Redesigning the interface of a minibinder against a DUF2285 protein

The target is a DUF2285 domain-containing protein from Acetobacteraceae, or one domain of it: MAPGRSEPFRDAEQAWFWTMSALAARREGARFTANQGKVGRPCEPDDVVKCLDQLYRRRRIDLVHARILRIWGERQMAPNPAHARERCDARLWREALGRLEWLLRAKGVVVS

The starting design is a minibinder of 78 residues: MSKKLEKQIKQAKKEAKKYRKRFLKALKEYEESGGTFDFSSSDPPGNNISYNKLMSIFYIAELEELKEQRKKEKKENQ

Here is the predicted structure of the unmutated complex.
């Protein structure tokens, strides 16, 4: 078996971009094949989605966080706090990912 | 514009309802097959339970933002 059969993400931001890539492919009806010849991960995209849903149900994130995660996740880039128009988005992005990261570390999805 | 905003609201509501229906259908089918939906376990292959729920949440979030924009526009026009 190839090395890296299961490698945790470095942080929640990496995990979220990976998840959003899978969601974009699914929405367009394409098969998610991003793992072909690439590092295997210790979870499926839906496992990250479940973590986000848990945070939402427990009110650790709200609809504003969900909107920010979607917008910047679809762009595959983080909001830039150096840009005034993106500063509020950048704060919300870091809040949501920080809360997600804590949970993903507990589940072994993100490195401790 | 007001008409563009109302069209966006209508579309976001339609998408939220669509994904909510898909989520509830997928959940019902899984439970009828003897499964128990659990946030700590993977979705069954091909079921898309968690995906459809997240998509409904995304469109609800868009809808709420658009409603806030509509409220702000009405206030600015007074």
């Amino acid at each position: 078996m190839a090395p890296g059969r299961s490698e945790p993400f470095r942080d929640a931001e990496q995990a979220w971009f990976w998840t959003m890539s899978a969601l974009a492919a699914r929405r367009e009806g394409a098969r998610f094949t991003a793992n072909q010849g690439k590092v295997g991960r210790p979870c499926e995209p839906d496992d990250v989605v479940k973590c986000l849903d848990q945070l939402y149900r427990r009110r650790r994130i709200d609809l504003v966080h969900a909107r920010i995660l979607r917008i910047w996740g679809e762009r595959q880039m983080a909001p830039n706090p150096a840009h005034a128009r993106e500063r509020c988005d950048a704060r919300l992005w870091r809040e949501a990912l920080g809360r997600l990261e804590w949970l993903l570390r507990a589940k072994g999805v993100v490195v401790s | 514009m007001s008409k563009k905003l109302e069209k966006q609201i209508k579309q976001a509501k339609k998408e939220a309802k669509k994904y909510r229906k898909r989520f509830l259908k997928a959940l019902k089918e899984y439970e009828e097959s003897g499964g128990t939906f659990d946030f700590s376990s993977s979705d069954p292959p091909g079921n898309n339970i968690s995906y459809n729920k997240l998509m409904s949440i995304f469109y609800i979030a868009e809808l709420e933002e658009l409603k806030e924009q509509r409220k702000k526009e009405k206030k600015e026009n007074q």

The site lies across the target's helices. Its nonpolar residues include W16, M20, L23, V49, L63 and A66, and around them stand the basic R26, R27, K50, R57, R67 and R70 and the acidic D46, D47 and D53. The binder meets this surface with a loop and its second helix.

Structures and outcomes alike are computed rather than measured, with each effect drawn from a comparison of predicted interfaces. All edits are made to the best binder so far, called the parent.

The first design carries F58->Y and E64->R, and prediction places it far below the parent. In the parent's helix, F58 rests against target W16, M20, A66 and R70, and E64 against target L63. The edited binder cannot be placed reliably on the target. A hydroxyl may be costly in the largely nonpolar surroundings of binder position 58, but the charge reversal at 64 could also contribute.

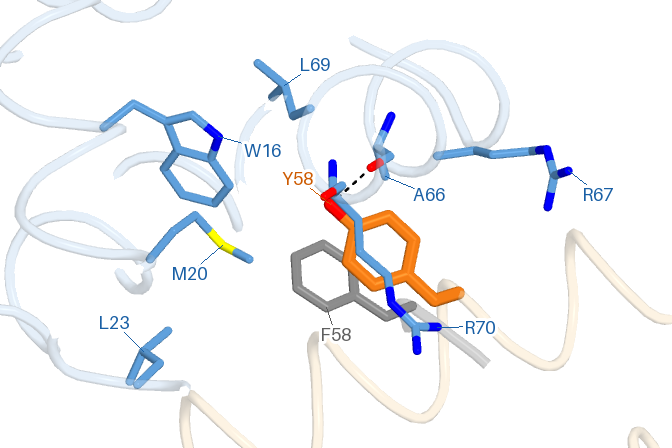
F58->Y near target W16, M20, A66 and R70, with the old side chain gray, the new one orange and target residues blue. Each close-up shows one of several predicted models, with close polar atoms joined by dashes; the text counts only contacts that most of the models share.

Under S50->G and Y59->L, predicted binding is far worse. Both sit in the helix, where S50 lies against target K50 and Y59 hydrogen bonds to target R27 and R70. No dependable complex emerges, so chemistry is the only guide: leucine cannot make those hydrogen bonds, and glycine tends to loosen a helix.

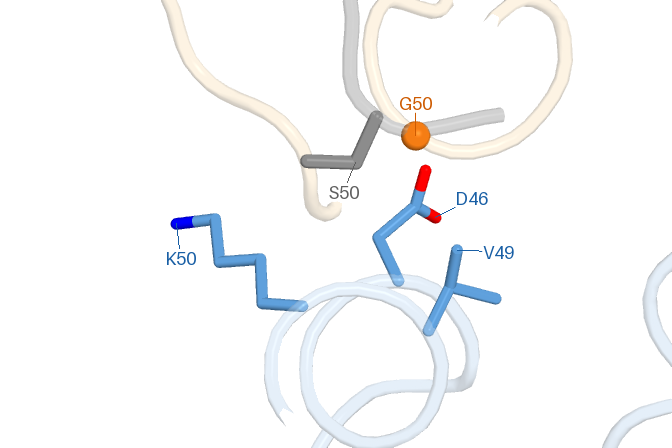
S50->G beside target D46, V49 and K50.

Following K53->M and F58->H, the design is expected to bind much more weakly. Methionine cannot keep the salt bridge from binder K53 to target D53, and histidine offers target W16 and M20 a smaller, more polar ring. Either change might explain why the binder's position becomes uncertain.

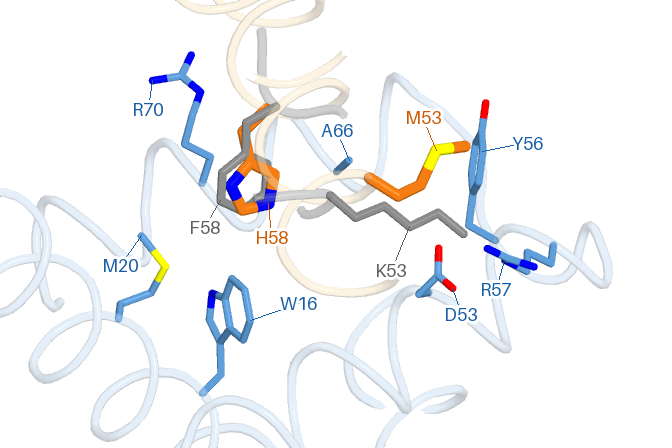
K53->M and F58->H with target W16, M20, D53 and R57.

With Y59->L and E62->L applied, modelled binding is greatly reduced. In the parent, these helix residues both engage target R70, the tyrosine by a hydrogen bond and packing, the glutamate by a salt bridge. The design has no convincing bound arrangement, perhaps because leucines leave that arginine without its polar partners.

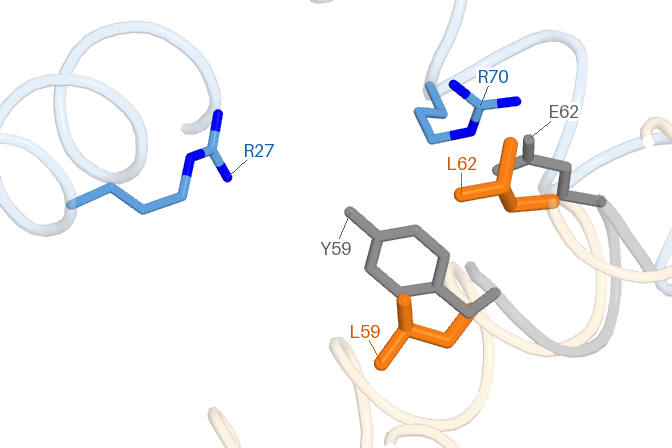
Y59->L and E62->L beside target R27 and R70.

The calculation ranks the loop edits D38->E and N48->F below the parent. Binder D38 has a backbone hydrogen bond with target K50, and binder N48 only grazes target R26. Neither replacement holds a lasting contact, so the loop appears to give up a bond and gain nothing from the new ring.

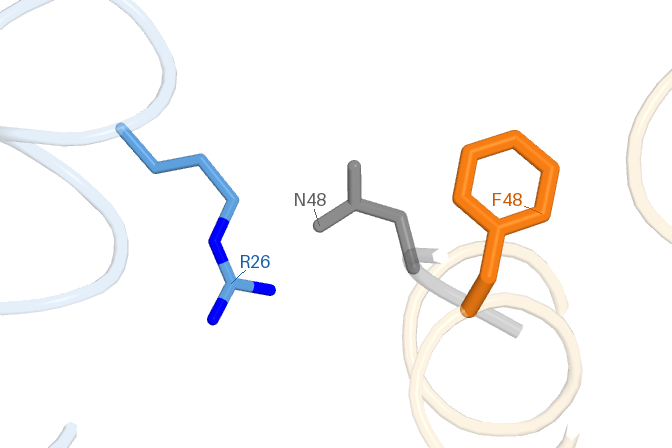
N48->F near target R26.

Under Y59->S and E62->Q, computed binding is much worse. Both new side chains merely brush target R70, and the hydrogen bonds and salt bridge are gone. Binder K53 also stops packing against target D53. New loop contacts, from P45 to target R26 and from N48 to target D46, apparently cannot make up for these losses along the helix.

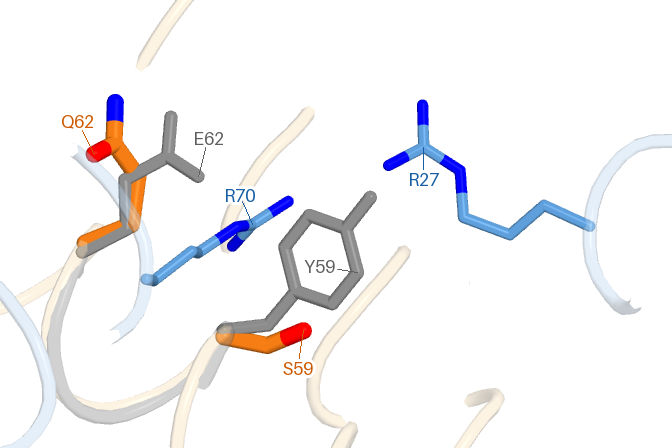
Y59->S and E62->Q with target R27 and R70.

Following N47->R and E65->F, the design is predicted to bind more strongly, and it becomes the parent. In the loop, N47 has no stable partner, whereas R47 lies against target R26 despite their shared positive charge. In the helix, F65 rests on target R67 as the glutamate did, and binder E62 gains a salt bridge to that arginine. An aromatic face suits arginine and may free its charge to pair with E62, although the two edits cannot be credited separately.

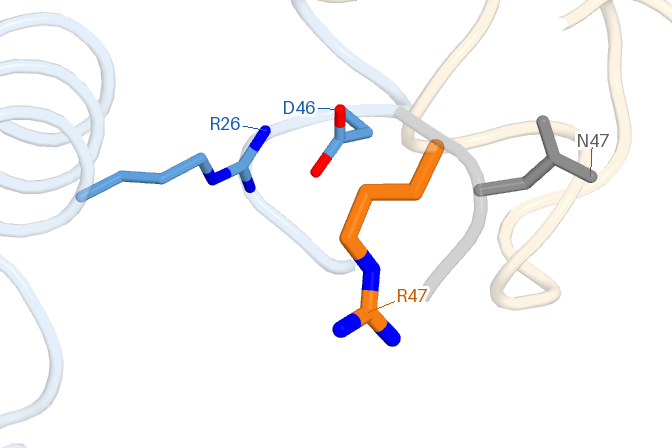
N47->R near target R26 and D46.

With S42->Y, K53->R and E62->T applied, predicted binding is roughly maintained, and the parent is kept. Binder Y42 makes a backbone hydrogen bond with target K50, where serine made only glancing contacts. Binder R53, like lysine, pairs with target D53 close to target R57. Threonine gives up the salt bridges to target R67 and R70, so either these are dispensable or the other edits offset their loss.

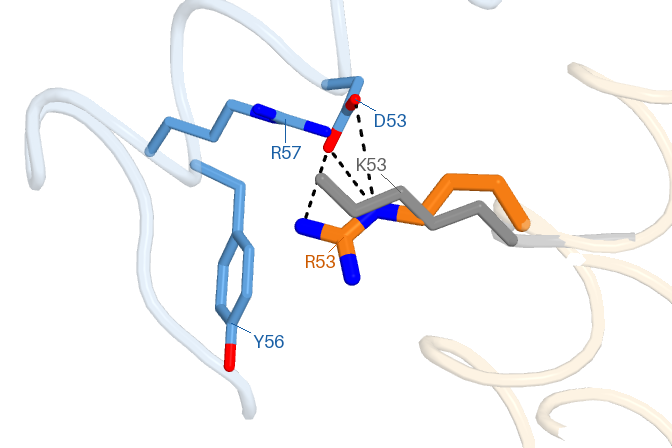
K53->R among target D53, Y56 and R57.

A design with G46->D and F65->L falls below the parent in the prediction. Binder position 46, in the loop, has no persistent contact before or after. L65 reaches target L63 and V64 as well as R67, but binder A61 loses its hold on R67. Touching more residues need not help: the ring may suit arginine better, or the loop may need the flexibility of glycine.

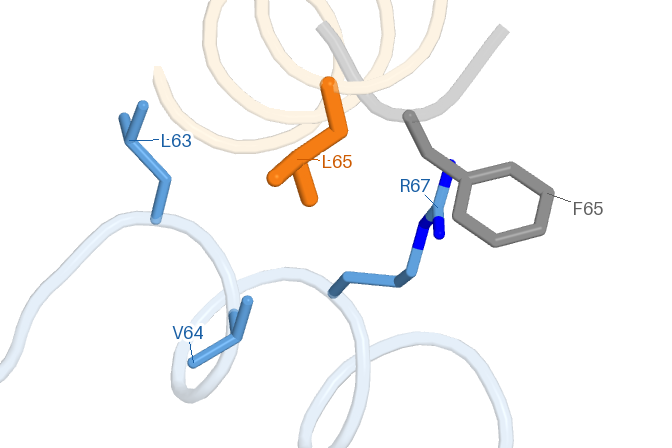
F65->L beside target L63, V64 and R67.

Under Y51->F, A61->L and E64->L, binding is expected to be far worse. Along the parent's helix, Y51 meets target L23 and R26, A61 fits against target L63 and R67, and E64 skims L63. Leucine may be too large for the space that alanine fills, but with three edits and no trustworthy structure this remains a guess.

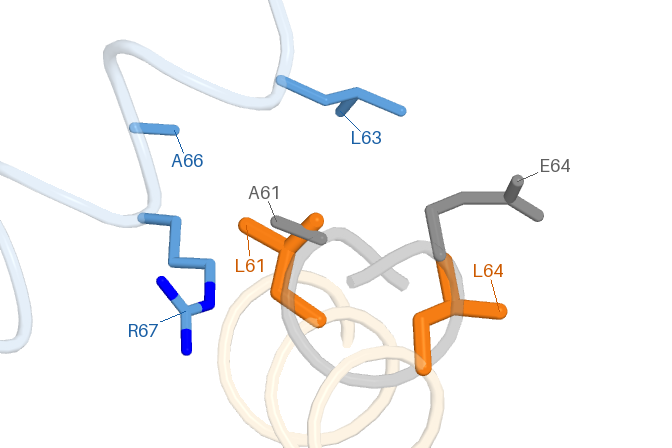
A61->L and E64->L with target L63, A66 and R67.

Following S42->Y and F58->Q, the modelled design binds far more weakly and finds no settled position. Glutamine replaces the ring that covers target W16 and M20 with a polar amide. Since the same loop tyrosine appeared in a design level with this parent, suspicion falls mainly on the loss of F58.

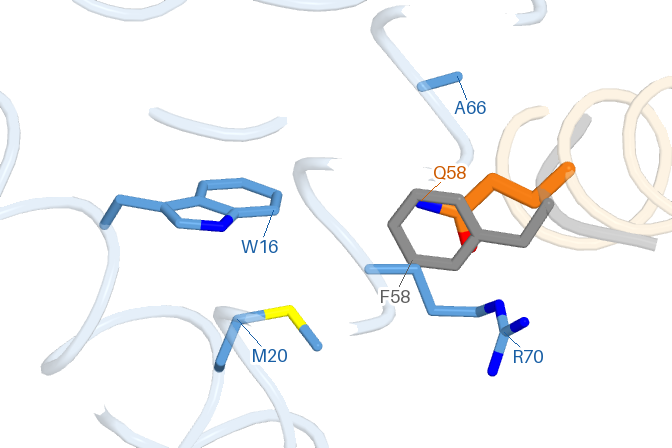
F58->Q among target W16, M20, A66 and R70.

With Y51->E and I60->L applied, computed binding is enhanced, and both edits pass into the new parent. Binder E51 keeps the tyrosine's contact with target L23 and turns the packing against target R26 into a salt bridge, which plausibly outweighs its closeness to the acidic target D46. Binder L60 meets target L63 as isoleucine did, and binder A61 now reaches target A66. The gain could come from charge pairing, a better seated helix, or both.

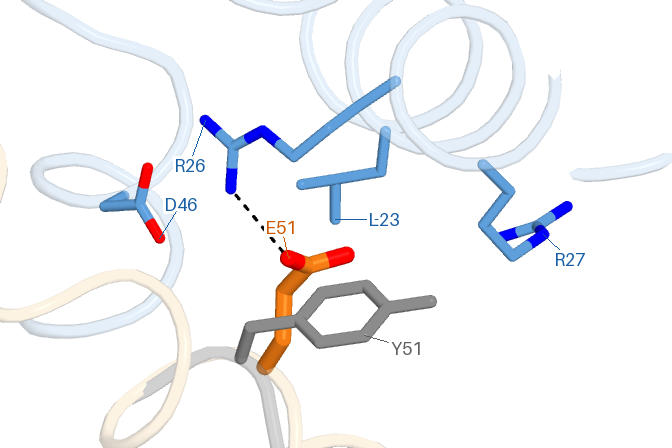
Y51->E with target L23, R26, R27 and D46.

Prediction puts L54->Y with M55->L far below the parent. In the helix, L54 touches target W16 and V49, but tyrosine keeps only V49, and L55 lacks the methionine's faint contact with target R70. Binder E51 and A61 also part from target L23 and A66, respectively. Losses on both sides of the edits suggest that the helix shifts, possibly to accommodate the bulkier ring.

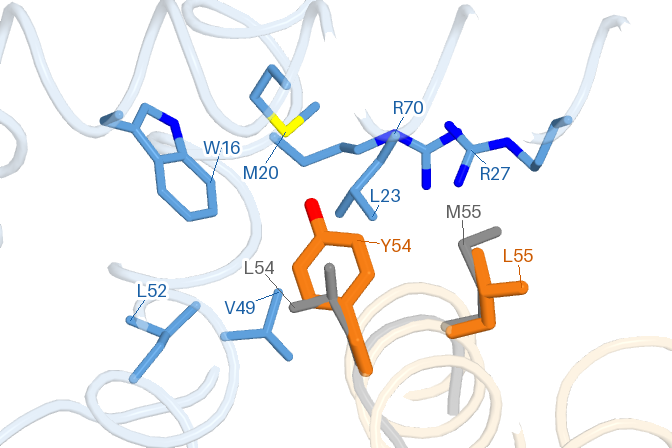
L54->Y and M55->L near target W16, V49 and R70.

Under L60->F and F65->N, modelled binding is worse. The new side chains keep the same partners, target L63 and R67, yet binder E51 leaves target L23 and binder Y59 loses its hydrogen bond to target R70. The local contacts do not explain this, though a larger residue at 60 or a missing ring at 65 might alter how the helix sits.

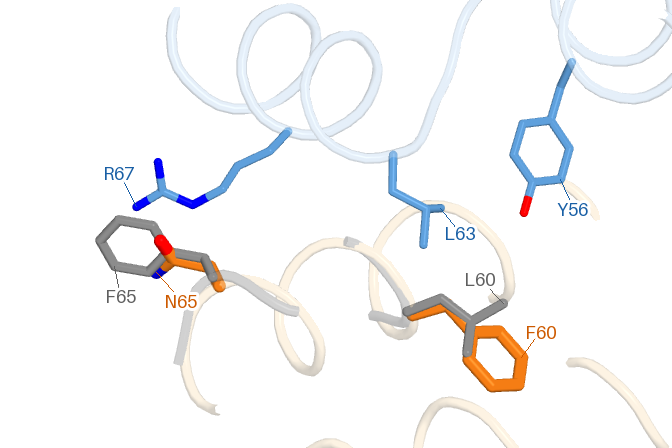
L60->F and F65->N beside target Y56, L63 and R67.

Following F37->Y, S42->P and S50->I, the design is expected to bind more strongly and takes over as parent. In the loop, Y37 preserves the contact with target K50, and P42 settles against target D47, which serine only brushed. In the helix, S50 touched target V49 and hydrogen bonded to target D46; isoleucine trades that bond for packing across target D46, V49, K50 and D53. Charged side chains have nonpolar stems, and covering them may help, as may a loop stiffened by proline.

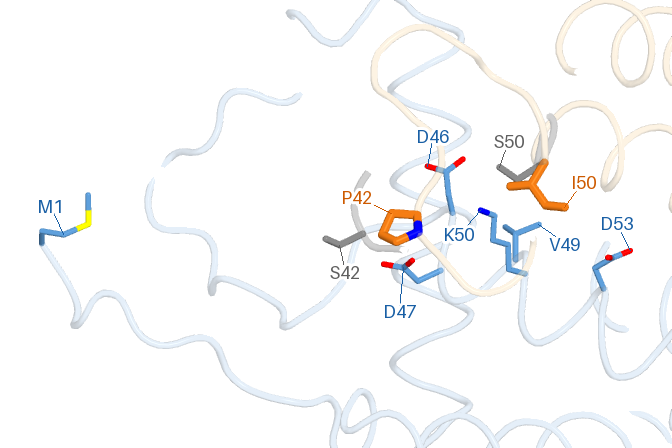
S50->I and S42->P with target D46, D47, V49, K50 and D53.

With L54->V and Y59->H applied, predicted binding is reduced. Valine still meets target V49, but histidine hardly reaches target R70, which tyrosine both leaned on and hydrogen bonded. Binder F58 gains target L52, while binder P42 and D43 lose their packing against target D47 and D46. The shorter reach of histidine is a likely cause, though the smaller valine may share responsibility.

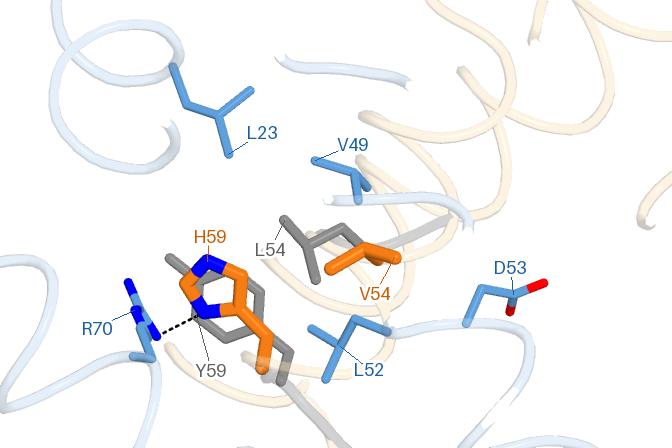
L54->V and Y59->H near target V49, L52 and R70.

The computed comparison places I57->Y with E62->N far below the parent. Binder Y57 keeps the isoleucine's contact with target Y56 and adds packing and a hydrogen bond to target D53, while N62 gives up the salt bridge to target R67. Meanwhile binder Y37, D38 and S41 all lose their contacts with target K50, and binder R47 comes near the like charge of target R26. A local gain on the helix seems to come at the expense of the loop.

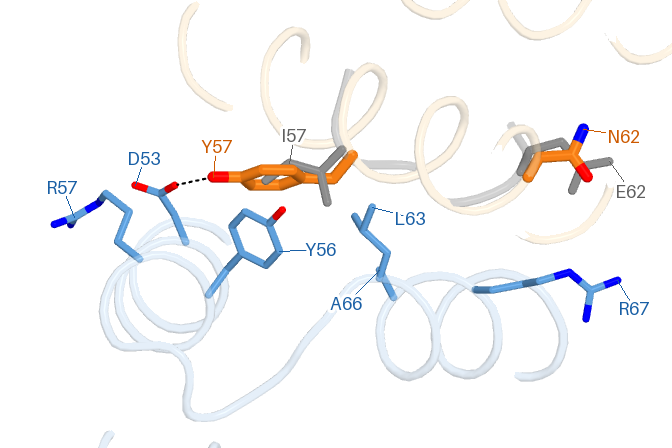
I57->Y and E62->N with target D53, Y56 and R67.

Under F58->E and L60->A, predicted binding is much worse, and the complex is too uncertain to read. Glutamate would bring a charge to where the parent's ring meets target W16 and M20, and alanine would offer target L63 less surface than leucine does. Both probably erode the nonpolar part of the interface.

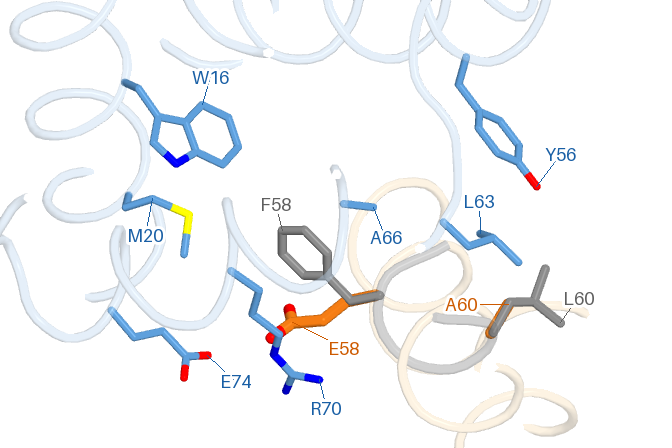
F58->E and L60->A among target W16, M20, L63 and R70.

Following P42->A and F58->W, the design is computed to bind more weakly. Tryptophan retains the phenylalanine's contacts with target W16, M20 and R70. Alanine, however, loses the proline's contact with target D47, and neighbouring binder D43 loses its packing against target D46 and its salt bridge to target K50. The visible losses lie in the loop, but the larger ring cannot be ruled out as a cause.

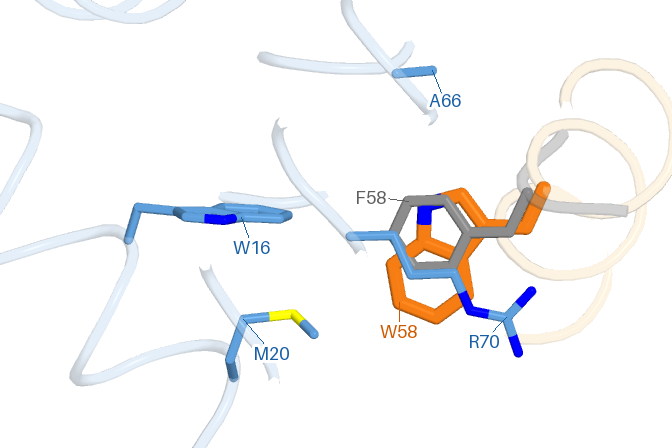
F58->W beside target W16, M20, A66 and R70.

The best design overall carries F37->Y, S42->P, N47->R, S50->I, Y51->E, I60->L and E65->F. Its interface is modelled with confidence, and it is predicted to bind far better than the starting design.

Its sequence is: MSKKLEKQIKQAKKEAKKYRKRFLKALKEYEESGGTYDFSSPDPPGRNIIENKLMSIFYLAELEFLKEQRKKEKKENQ

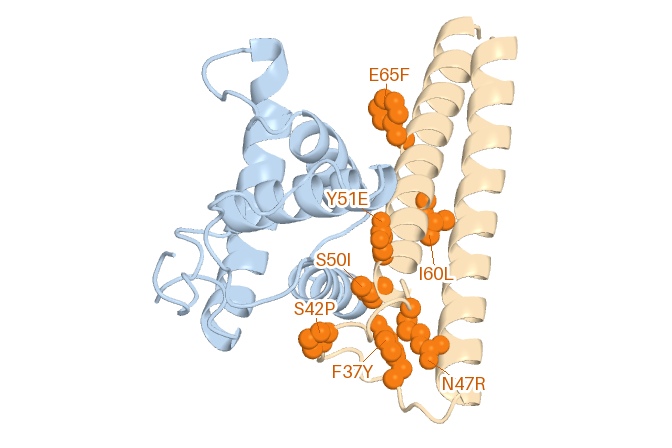
The whole final complex, with the target pale blue, the binder pale orange and the side chains that differ from the start as orange spheres.

Against this target, the predictions favor a helix with a closely fitted nonpolar face. Binder F58 covers target W16 and M20, I50 and L54 meet target V49, I57 meets target Y56, and L60 and the small A61 lie against target L63. Because the edits came in groups, the preference at any single position is an inference.

Around that face, the predictions favor acidic or aromatic partners for the target's arginines: binder E51 for R26 and R27, Y59 for R70, and F65 for R67, joined by the apparently more replaceable E62. A basic residue at binder position 53 pairs with target D53. The loop holds target K50 through Y37, D38, S41 and D43, with P42 against target D47. Binder R47 is carried along but has no steady contact in the final complex.

The predictions disfavor designs that put a polar or charged group at binder position 58, replace Y59 or F65, resize L54, or enlarge I57 or A61. They also argue against accepting a new contact in one place when the loop or the rest of the helix comes loose.